# Walking the Interface of a Minibinder on a GIY-YIG Domain Protein

The target is a GIY-YIG domain-containing protein from Caloramator.

Target sequence: MEDQCYEILFTSEIYEKFNDKMATISELKNSYKSIPNEGGIYFVIKPKDFKVEIMEKTTAITEYKNKSMLFDKNQLVKKFEKSNKIILYIGKADGKKNTLQKRIRQLIEYSYGKAKNHRGGRALWQIKDNKDLLLIYFENTNTRNLEKELLKEYKRRFGELPLANWRI

Starting minibinder sequence: MSKSAFTKADMQRIAKKQLKLLKKNMKYGGGYAKKIYNKAKGVNFDKLSDTDILKAFVELMFALIDVELAKEERRRRR

The predicted pose of the binder on its target:
């Protein structure tokens, strides 16, 4: 019983240390101005005790320019199972024209079906209750290759990219 | 108050704690967790650039996730 605390330390420590720096997608929908107008990196992560359930449908748009915007459910399930299951998406904002505030706003607007052109991360919107997913973000002035380096390291260690990242 | 980004100081402070946890737990992980520990144990996080502290912070997070996944895998074998 008591020996199992070591098996939980990492997960609990991550969420406890980051809790005051995390916001759900639904919270950020109502508070875009709180996000820095700076460059950086952002992660979409699974909340503690959240069960990832992948749907055949999306909360975003289903079609754009005669192409389905939906991924095959079985493909997403397999990709998720090979991933680290906690970090679901890694994105960047270069800081010049696309700040953290702008990029995260665009991500959220797309997730509600309000935008057509933000295909990055769209697998997230096939997760049930996806507005409860958490965003964390880190200001950084030199992000051009950092996102690629993080994705390469993720794939190298876990064998697959995050659920919603398809290329490096 | 509004939600804020992780600062350089936040990442420095948390990375030090991540390293301590990784030292205690890397034996439950594989070669990756040990590799990241050995890479990070000699680093002065207070002297890293904004980019390098973010990279170190994330690598330590990946290593801790690696340990947790390995523990889960052991619990599921028959």
């Amino acid at each position: 019983m008591e020996d199992q605390c070591y098996e939980i330390l990492f997960t609990s420590e991550i969420y406890e240390k980051f809790n005051d720096k995390m916001a759900t997608i639904s919270e950020l929908k109502n508070s875009y101005k709180s996000i820095p107008n700076e460059g950086g990196i952002y992660f979409v992560i699974k909340p503690k005790d959240f069960k990832v359930e992948i749907m055949e449908k999306t909360t975003a748009i289903t079609e754009y320019k005669n192409k389905s915007m939906l991924f095959d459910k079985n493909q997403l399930v397999k990709k998720f199972e090979k991933s680290n299951k906690i970090i679901l998406y890694i994105g960047k904002a270069d800081g010049k024209k696309n700040t953290l505030q702008k990029r995260i706003r665009q991500l959220i607007e797309y997730s509600y079906g309000k935008a057509k052109n933000h295909r990055g991360g769209r697998a997230l919107w096939q997760i049930k209750d996806n507005k409860d997913l958490l965003l964390i973000y880190f200001e950084n002035t030199n992000t051009r290759n950092l996102e690629k380096e993080l994705l390469k390291e993720y794939k190298r260690r876990f064998g697959e990219l995050p659920l919603a990242n398809w290329r490096i | 108050m509004s939600k804020s980004a992780f600062t350089k100081a936040d990442m420095q402070r948390i990375a030090k704690k991540q390293l301590k946890l990784l030292k205690k737990n890397m034996k439950y992980g594989g070669g990756y967790a040990k590799k990241i520990y050995n890479k990070a144990k000699g680093v002065n996080f207070d002297k890293l650039s904004d980019t390098d502290i973010l990279k170190a912070f994330v690598e330590l997070m990946f290593a801790l996730i690696d340990v947790e996944l390995a523990k889960e895998e052991r619990r599921r074998r028959r």

All structures and outcomes here are computed, not measured: with no lab data, each effect was called from how a structure prediction model scored the interface.

## Helix 2, at the edge

The first mutant carried two helix 2 swaps, Y32L and K35R. It was predicted to bind worse than the parent, the starting design, so neither swap was kept. Y32 had hydrogen-bonded to the target's E153 and rested against E153 and R157. L32 only brushed the target's R156. Position 35 had no steady contact before or after, while the binder's D66 lost its salt bridge to the target's R157. Leucine has neither a ring nor a hydroxyl, which probably explains the lost contacts at position 32.

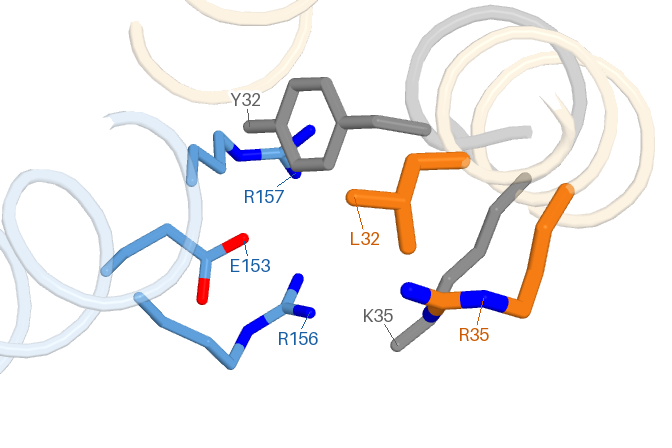
The Y32L and K35R swaps, with the old side chains in gray, the new ones in orange and the target's E153, R156 and R157 in blue. In every panel, a dashed line is a polar contact in that particular model; some don't hold up in repeat predictions, and the text doesn't count them.

## Helix 3 and the N-terminal loop

The next mutant combined L54F and F62A, both on helix 3. Predicted affinity was far lower, and the parent stayed as it was. In the parent, L54 sat against the target's F138, N140 and L146, and F62 against I87, E153, Y154 and F158. The model could not place the mutant with confidence, so its new contacts can't be read. A plausible reason is size: one side chain grew and the other shrank sharply, though the pair can't be separated.

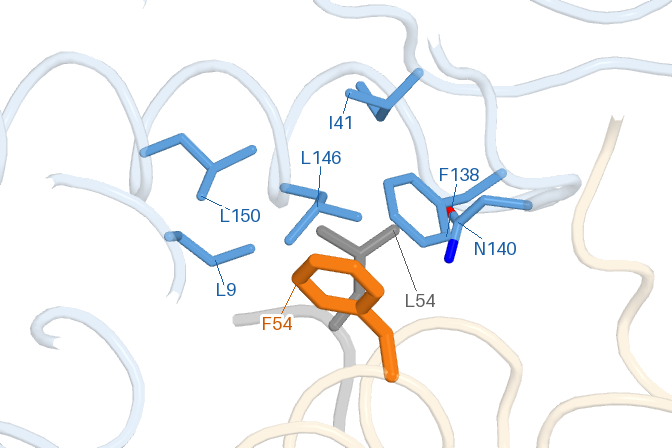
L54F, shown with the target's L9, I41, F138, N140, L146 and L150.

A third mutant joined K3D in the loop to I65L and K71H on helix 3. It was expected to hurt binding badly, and nothing was carried forward. K3 had reached the backbone of the target's M22 with its side chain and lain against M22 and A23; D3 held no steady contact. L65 kept I86 and I87 but lost N84 and F158. H71 gained a contact with the target's Y6. Aspartate is shorter than lysine and oppositely charged, a likely reason for the empty spot at position 3, but any of the three swaps could have done the damage.

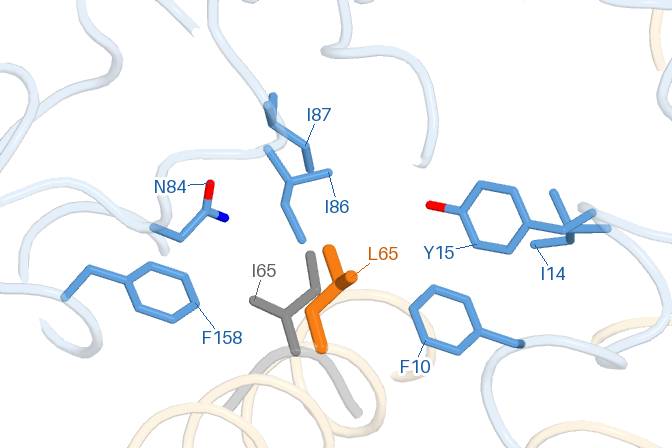
I65L, shown with the target's F10, I14, Y15, N84, I86, I87 and F158.

Then came F6V in the loop, M11I on helix 1 and F57I on helix 3. Predicted binding was much weaker, and the parent was retained. F6 had nestled among the target's F18, K21, I136 and F138; M11 had touched F138, and F57 both F18 and F138. Again no trustworthy placement emerged. Two aromatic rings were lost at once from a greasy patch, which may be why, but the mutant can't say which swap mattered.

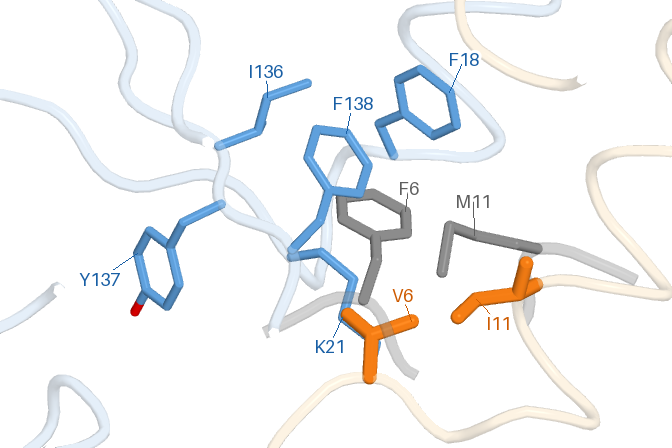
F6V and M11I, laid onto the earlier design's pose, with the target's F18, K21, I136, Y137 and F138.

## Helix 1 and the middle of helix 3

This mutant held L21E on helix 1 with D50N and V58S on helix 3. It was predicted to bind better, and all three swaps became part of the parent. E21 merely grazed the target's I8, where L21 had no steady contact. D50 had scarcely met the target's N140; N50 hydrogen-bonded to N140 and to the backbone of E139. S58 kept L150 but let go of F43. The new hydrogen bonds of the neutral asparagine are the clearest visible gain, though the three swaps were never tested apart.

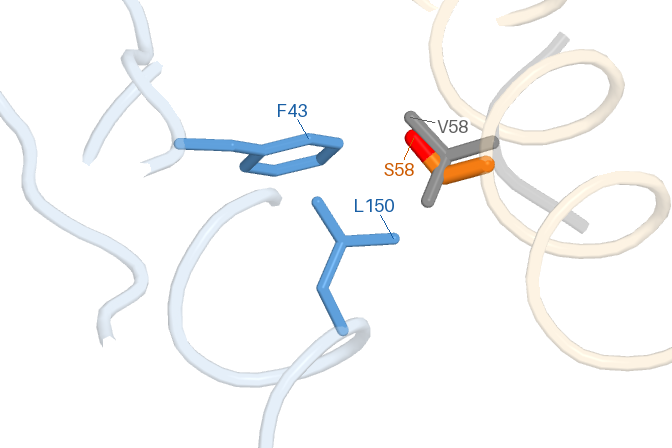
V58S, shown with the target's F43 and L150.

From that new parent, the next mutant took S4G in the loop and M11I on helix 1. Predicted affinity was essentially unchanged, and neither swap was adopted. S4 had hydrogen-bonded to the target's K21 with its side chain and to D20 and Y137 through its backbone; G4 kept only the Y137 bond. I11 still lay against F138, as M11 had. Isoleucine is also greasy, which fits that contact surviving.

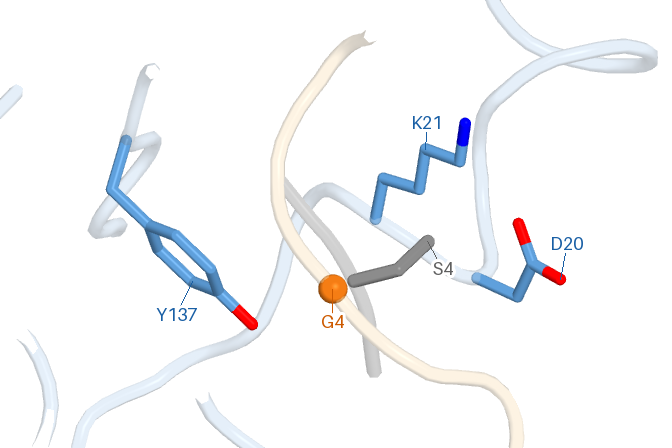
S4G, shown with the target's D20, K21 and Y137.

E21H on helix 1 and L69I near the end of helix 3 came next. Little change in binding was predicted, and the parent stood. H21 rested against the target's T11 instead of grazing I8. I69 kept L69's contact with N84 and added F158. Leucine and isoleucine are similar in size and greasiness, so a mild effect at 69 is unsurprising.

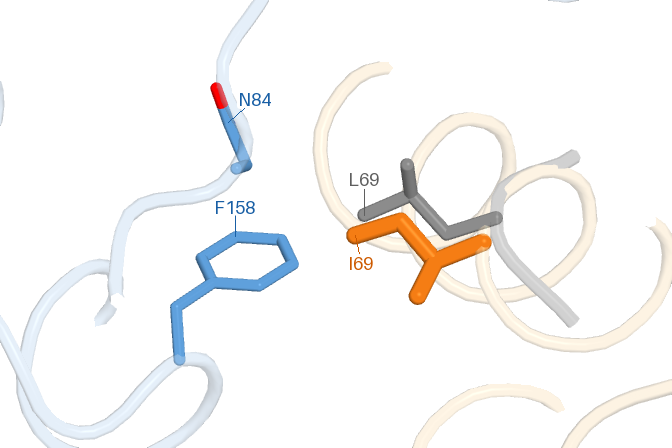
L69I, shown with the target's N84 and F158.

## The far end of helix 3

The following mutant paired I65F with E68L. It was predicted to bind far worse, and both swaps were dropped. I65 had touched the target's N84, I86 and I87; F65 kept the two isoleucines, lost N84 and reached C5 and L9. L68 kept E68's contact with C5 and added Q4 and I8. The contacts alone don't explain so large a drop. Phenylalanine's extra bulk may fit poorly, but the loss of E68's charge came with it.

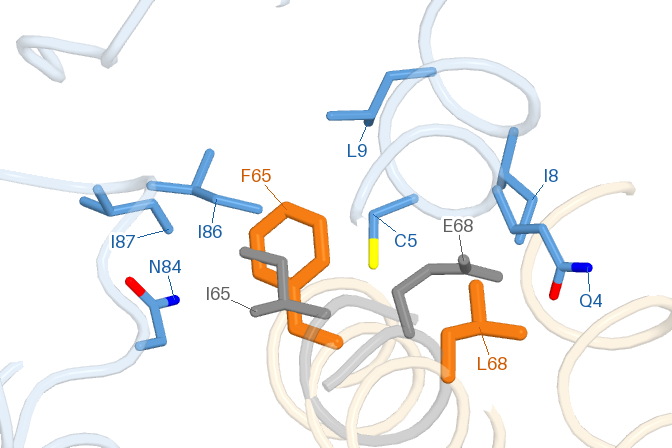
I65F and E68L, shown with the target's Q4, C5, I8, L9, N84, I86 and I87.

L69M and E72W, one helical turn apart at most, were tried together. Predicted binding was much weaker, and the parent was unchanged. The whole pose shifted. M69 lost the contact with the target's N84, and W72, like E72 before it, had no steady partner. The binder's K3, far away in the loop, also lost D20, A23 and L28. Tryptophan's bulk is one possible cause of the shift, but M69 can't be excluded.

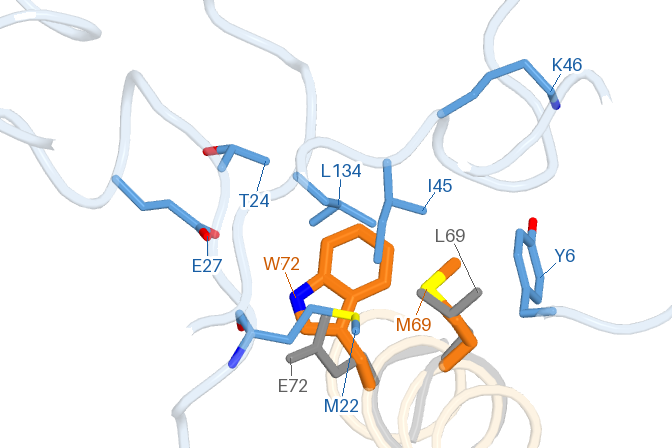
L69M and E72W, with the old binder laid onto the new pose and the target's Y6, M22, T24, E27, I45, K46 and L134.

Another mutant combined I14G on helix 1 with F62H and E68V on helix 3. It was expected to hurt binding severely, and none of the three was kept. I14 had touched the target's own I14 and F18, F62 the group I87, E153, Y154 and F158, and E68 had met C5. The model gave no dependable placement. Glycine removes the whole greasy side chain at 14, and histidine is more polar than phenylalanine; either could contribute.

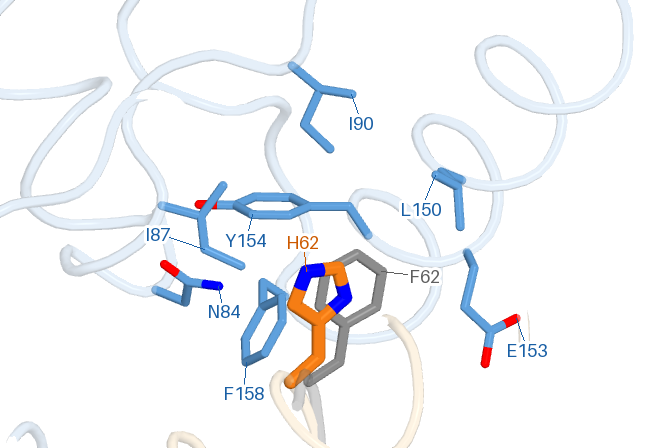
F62H, laid onto the earlier design's pose, with the target's N84, I87, I90, L150, E153, Y154 and F158.

F62H returned, this time with E68Y. Predicted affinity was again far lower, and the parent held. Here the pose could be read: H62 still touched the target's Y154 and F158 but lost I87 and E153. Y68 kept C5 and added E2. Histidine's smaller, more polar ring probably suits this largely greasy spot less well, although E68Y may share the blame.

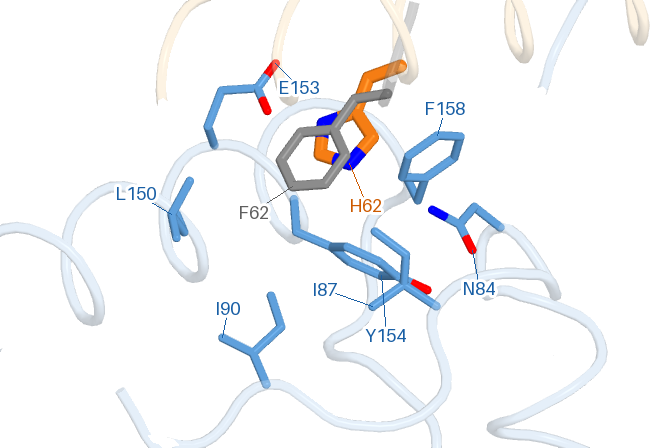
F62H, shown with the target's N84, I87, I90, L150, E153, Y154 and F158.

## Back to the loop and the helix 3 core

A5Q in the loop and Y32F on helix 2 formed the next mutant. Its predicted binding was about level with the parent's, and neither swap was carried on. Q5 kept A5's backbone hydrogen bond to the target's K21 and its contact with Y137, then added P36 and a hydrogen bond to E139. F32 gave up the hydrogen bond to E153 yet stayed against E153 and R157. The retained ring may have softened the loss of the hydroxyl, but a gain at position 5 could also have hidden a cost.

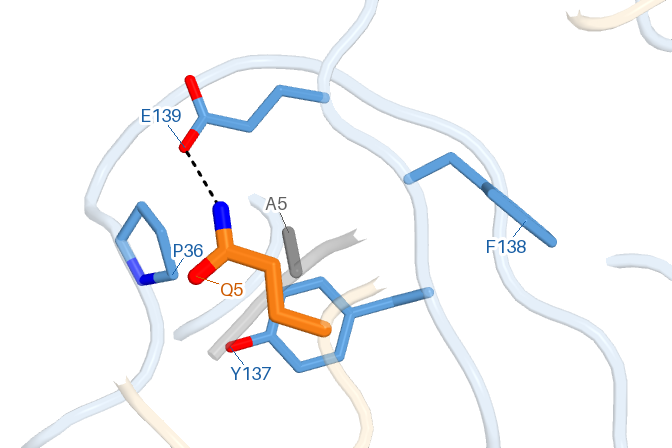
A5Q, shown with the target's P36, Y137, F138 and E139.

S2H in the loop then joined F62G on helix 3. The pair was predicted to bind far worse, and the parent remained. S2 had only skimmed the target's D20 and S34, whereas F62 held its usual four partners. No reliable pose came out. Glycine leaves no side chain to fill the space of the ring, a likely problem, with S2H's share unknown.

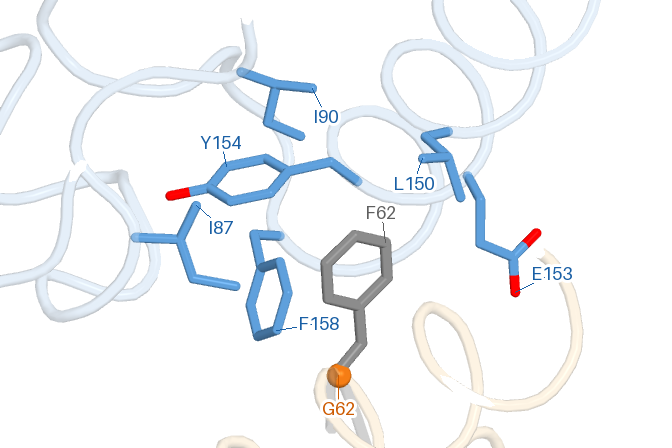
F62G, laid onto the earlier design's pose, with the target's I87, I90, L150, E153, Y154 and F158.

One mutant spanned three regions: F6H in the loop, M11Q on helix 1 and S58A on helix 3. A large loss of predicted affinity followed, and all three were discarded. H6 kept the target's K21, I136 and F138 but lost F18 and M22. Q11 still touched F138, and A58 still touched L150. Histidine's greater polarity may explain the lost contacts at 6, but the trio can't be untangled.

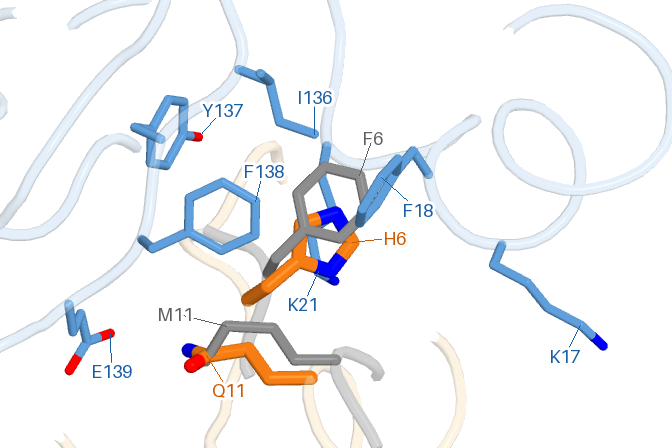
F6H and M11Q, shown with the target's K17, F18, K21, I136, Y137, F138 and E139.

M1S in the loop and L54E on helix 3 were next. Binding was predicted to be far weaker, and the parent was left alone. M1 had hardly met the target's S31, while L54 lay against I41, F138, N140 and L146. The mutant had no confident placement. A charged glutamate is a poor match for that mostly greasy group, the likelier source of trouble, though M1S was present too.

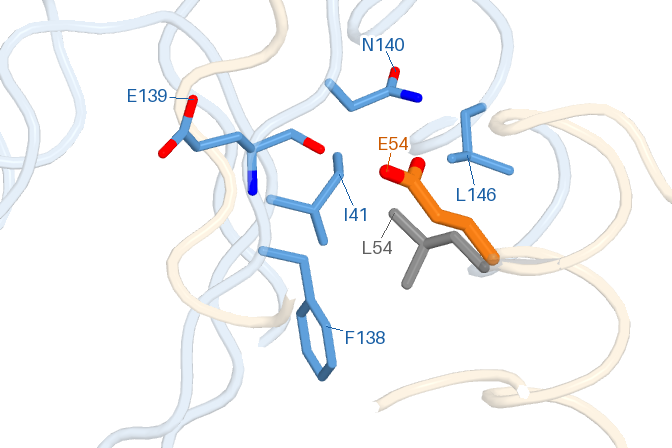
L54E, laid onto the earlier design's pose, with the target's I41, F138, E139, N140 and L146.

The last mutant reused S4G, now with L54I on helix 3. It was predicted to bind better, and both swaps were carried forward. I54 kept the target's F138, N140 and L146 and released I41. G4 made backbone hydrogen bonds to K21 and Y137. Nearby, the binder's S2 gained a hydrogen bond to Y137 and K3 a salt bridge to E27. Isoleucine keeps position 54 greasy at the same size; since S4G had made little difference beside M11I, L54I is a candidate for the gain, but it was never tested alone.

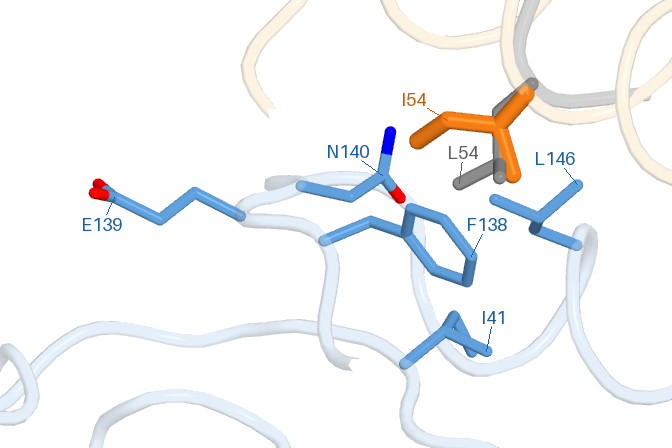
L54I, shown with the target's I41, F138, E139, N140 and L146.

That mutant is the overall best, carrying S4G, L21E, D50N, L54I and V58S, and its predicted affinity is far higher than the starting design's.

Final sequence: MSKGAFTKADMQRIAKKQLKELKKNMKYGGGYAKKIYNKAKGVNFDKLSNTDIIKAFSELMFALIDVELAKEERRRRR

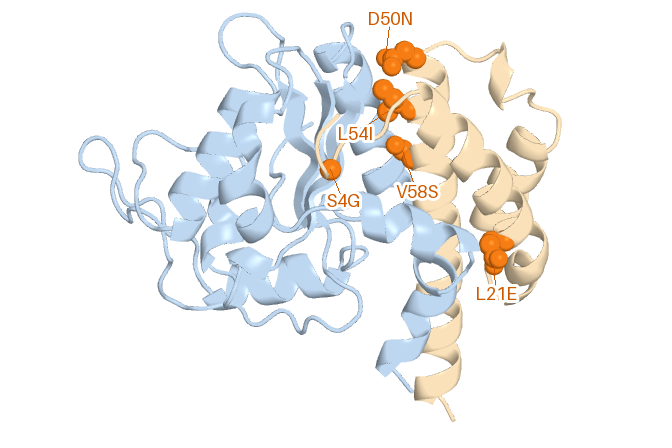
The whole final complex, with the target in pale blue, the binder in pale orange and the side chains that differ from the start as orange spheres.

## What this target wants from a binder

The predictions favor a greasy helix 3 face against the target. Position 62 wants phenylalanine: alanine, glycine and histidine all appeared in much weaker mutants. Position 54 favors a mid-sized greasy side chain, leucine or isoleucine; phenylalanine and glutamate both came with large losses. Isoleucine is the safe choice at 65, since leucine and phenylalanine fared badly in company.

In the loop, keep phenylalanine at 6 and lysine at 3, which can pair with the target's E27. Glycine is tolerated at 4. On helix 2, position 32 seems to prefer an aromatic ring.

Polar groups help where they find partners: asparagine at 50 meets the target's N140 and the backbone of E139, and aspartate at 66 pairs with R157. Keep glutamate at 68, as every replacement sat in a much weaker mutant. Serine at 58 is compatible with the best design, but its own effect is unresolved.

Avoid placing charge or extra bulk in the greasy core, trimming its rings, or adding tryptophan at 72. Most of these lessons come from combined swaps, so single-swap tests would be the natural next check.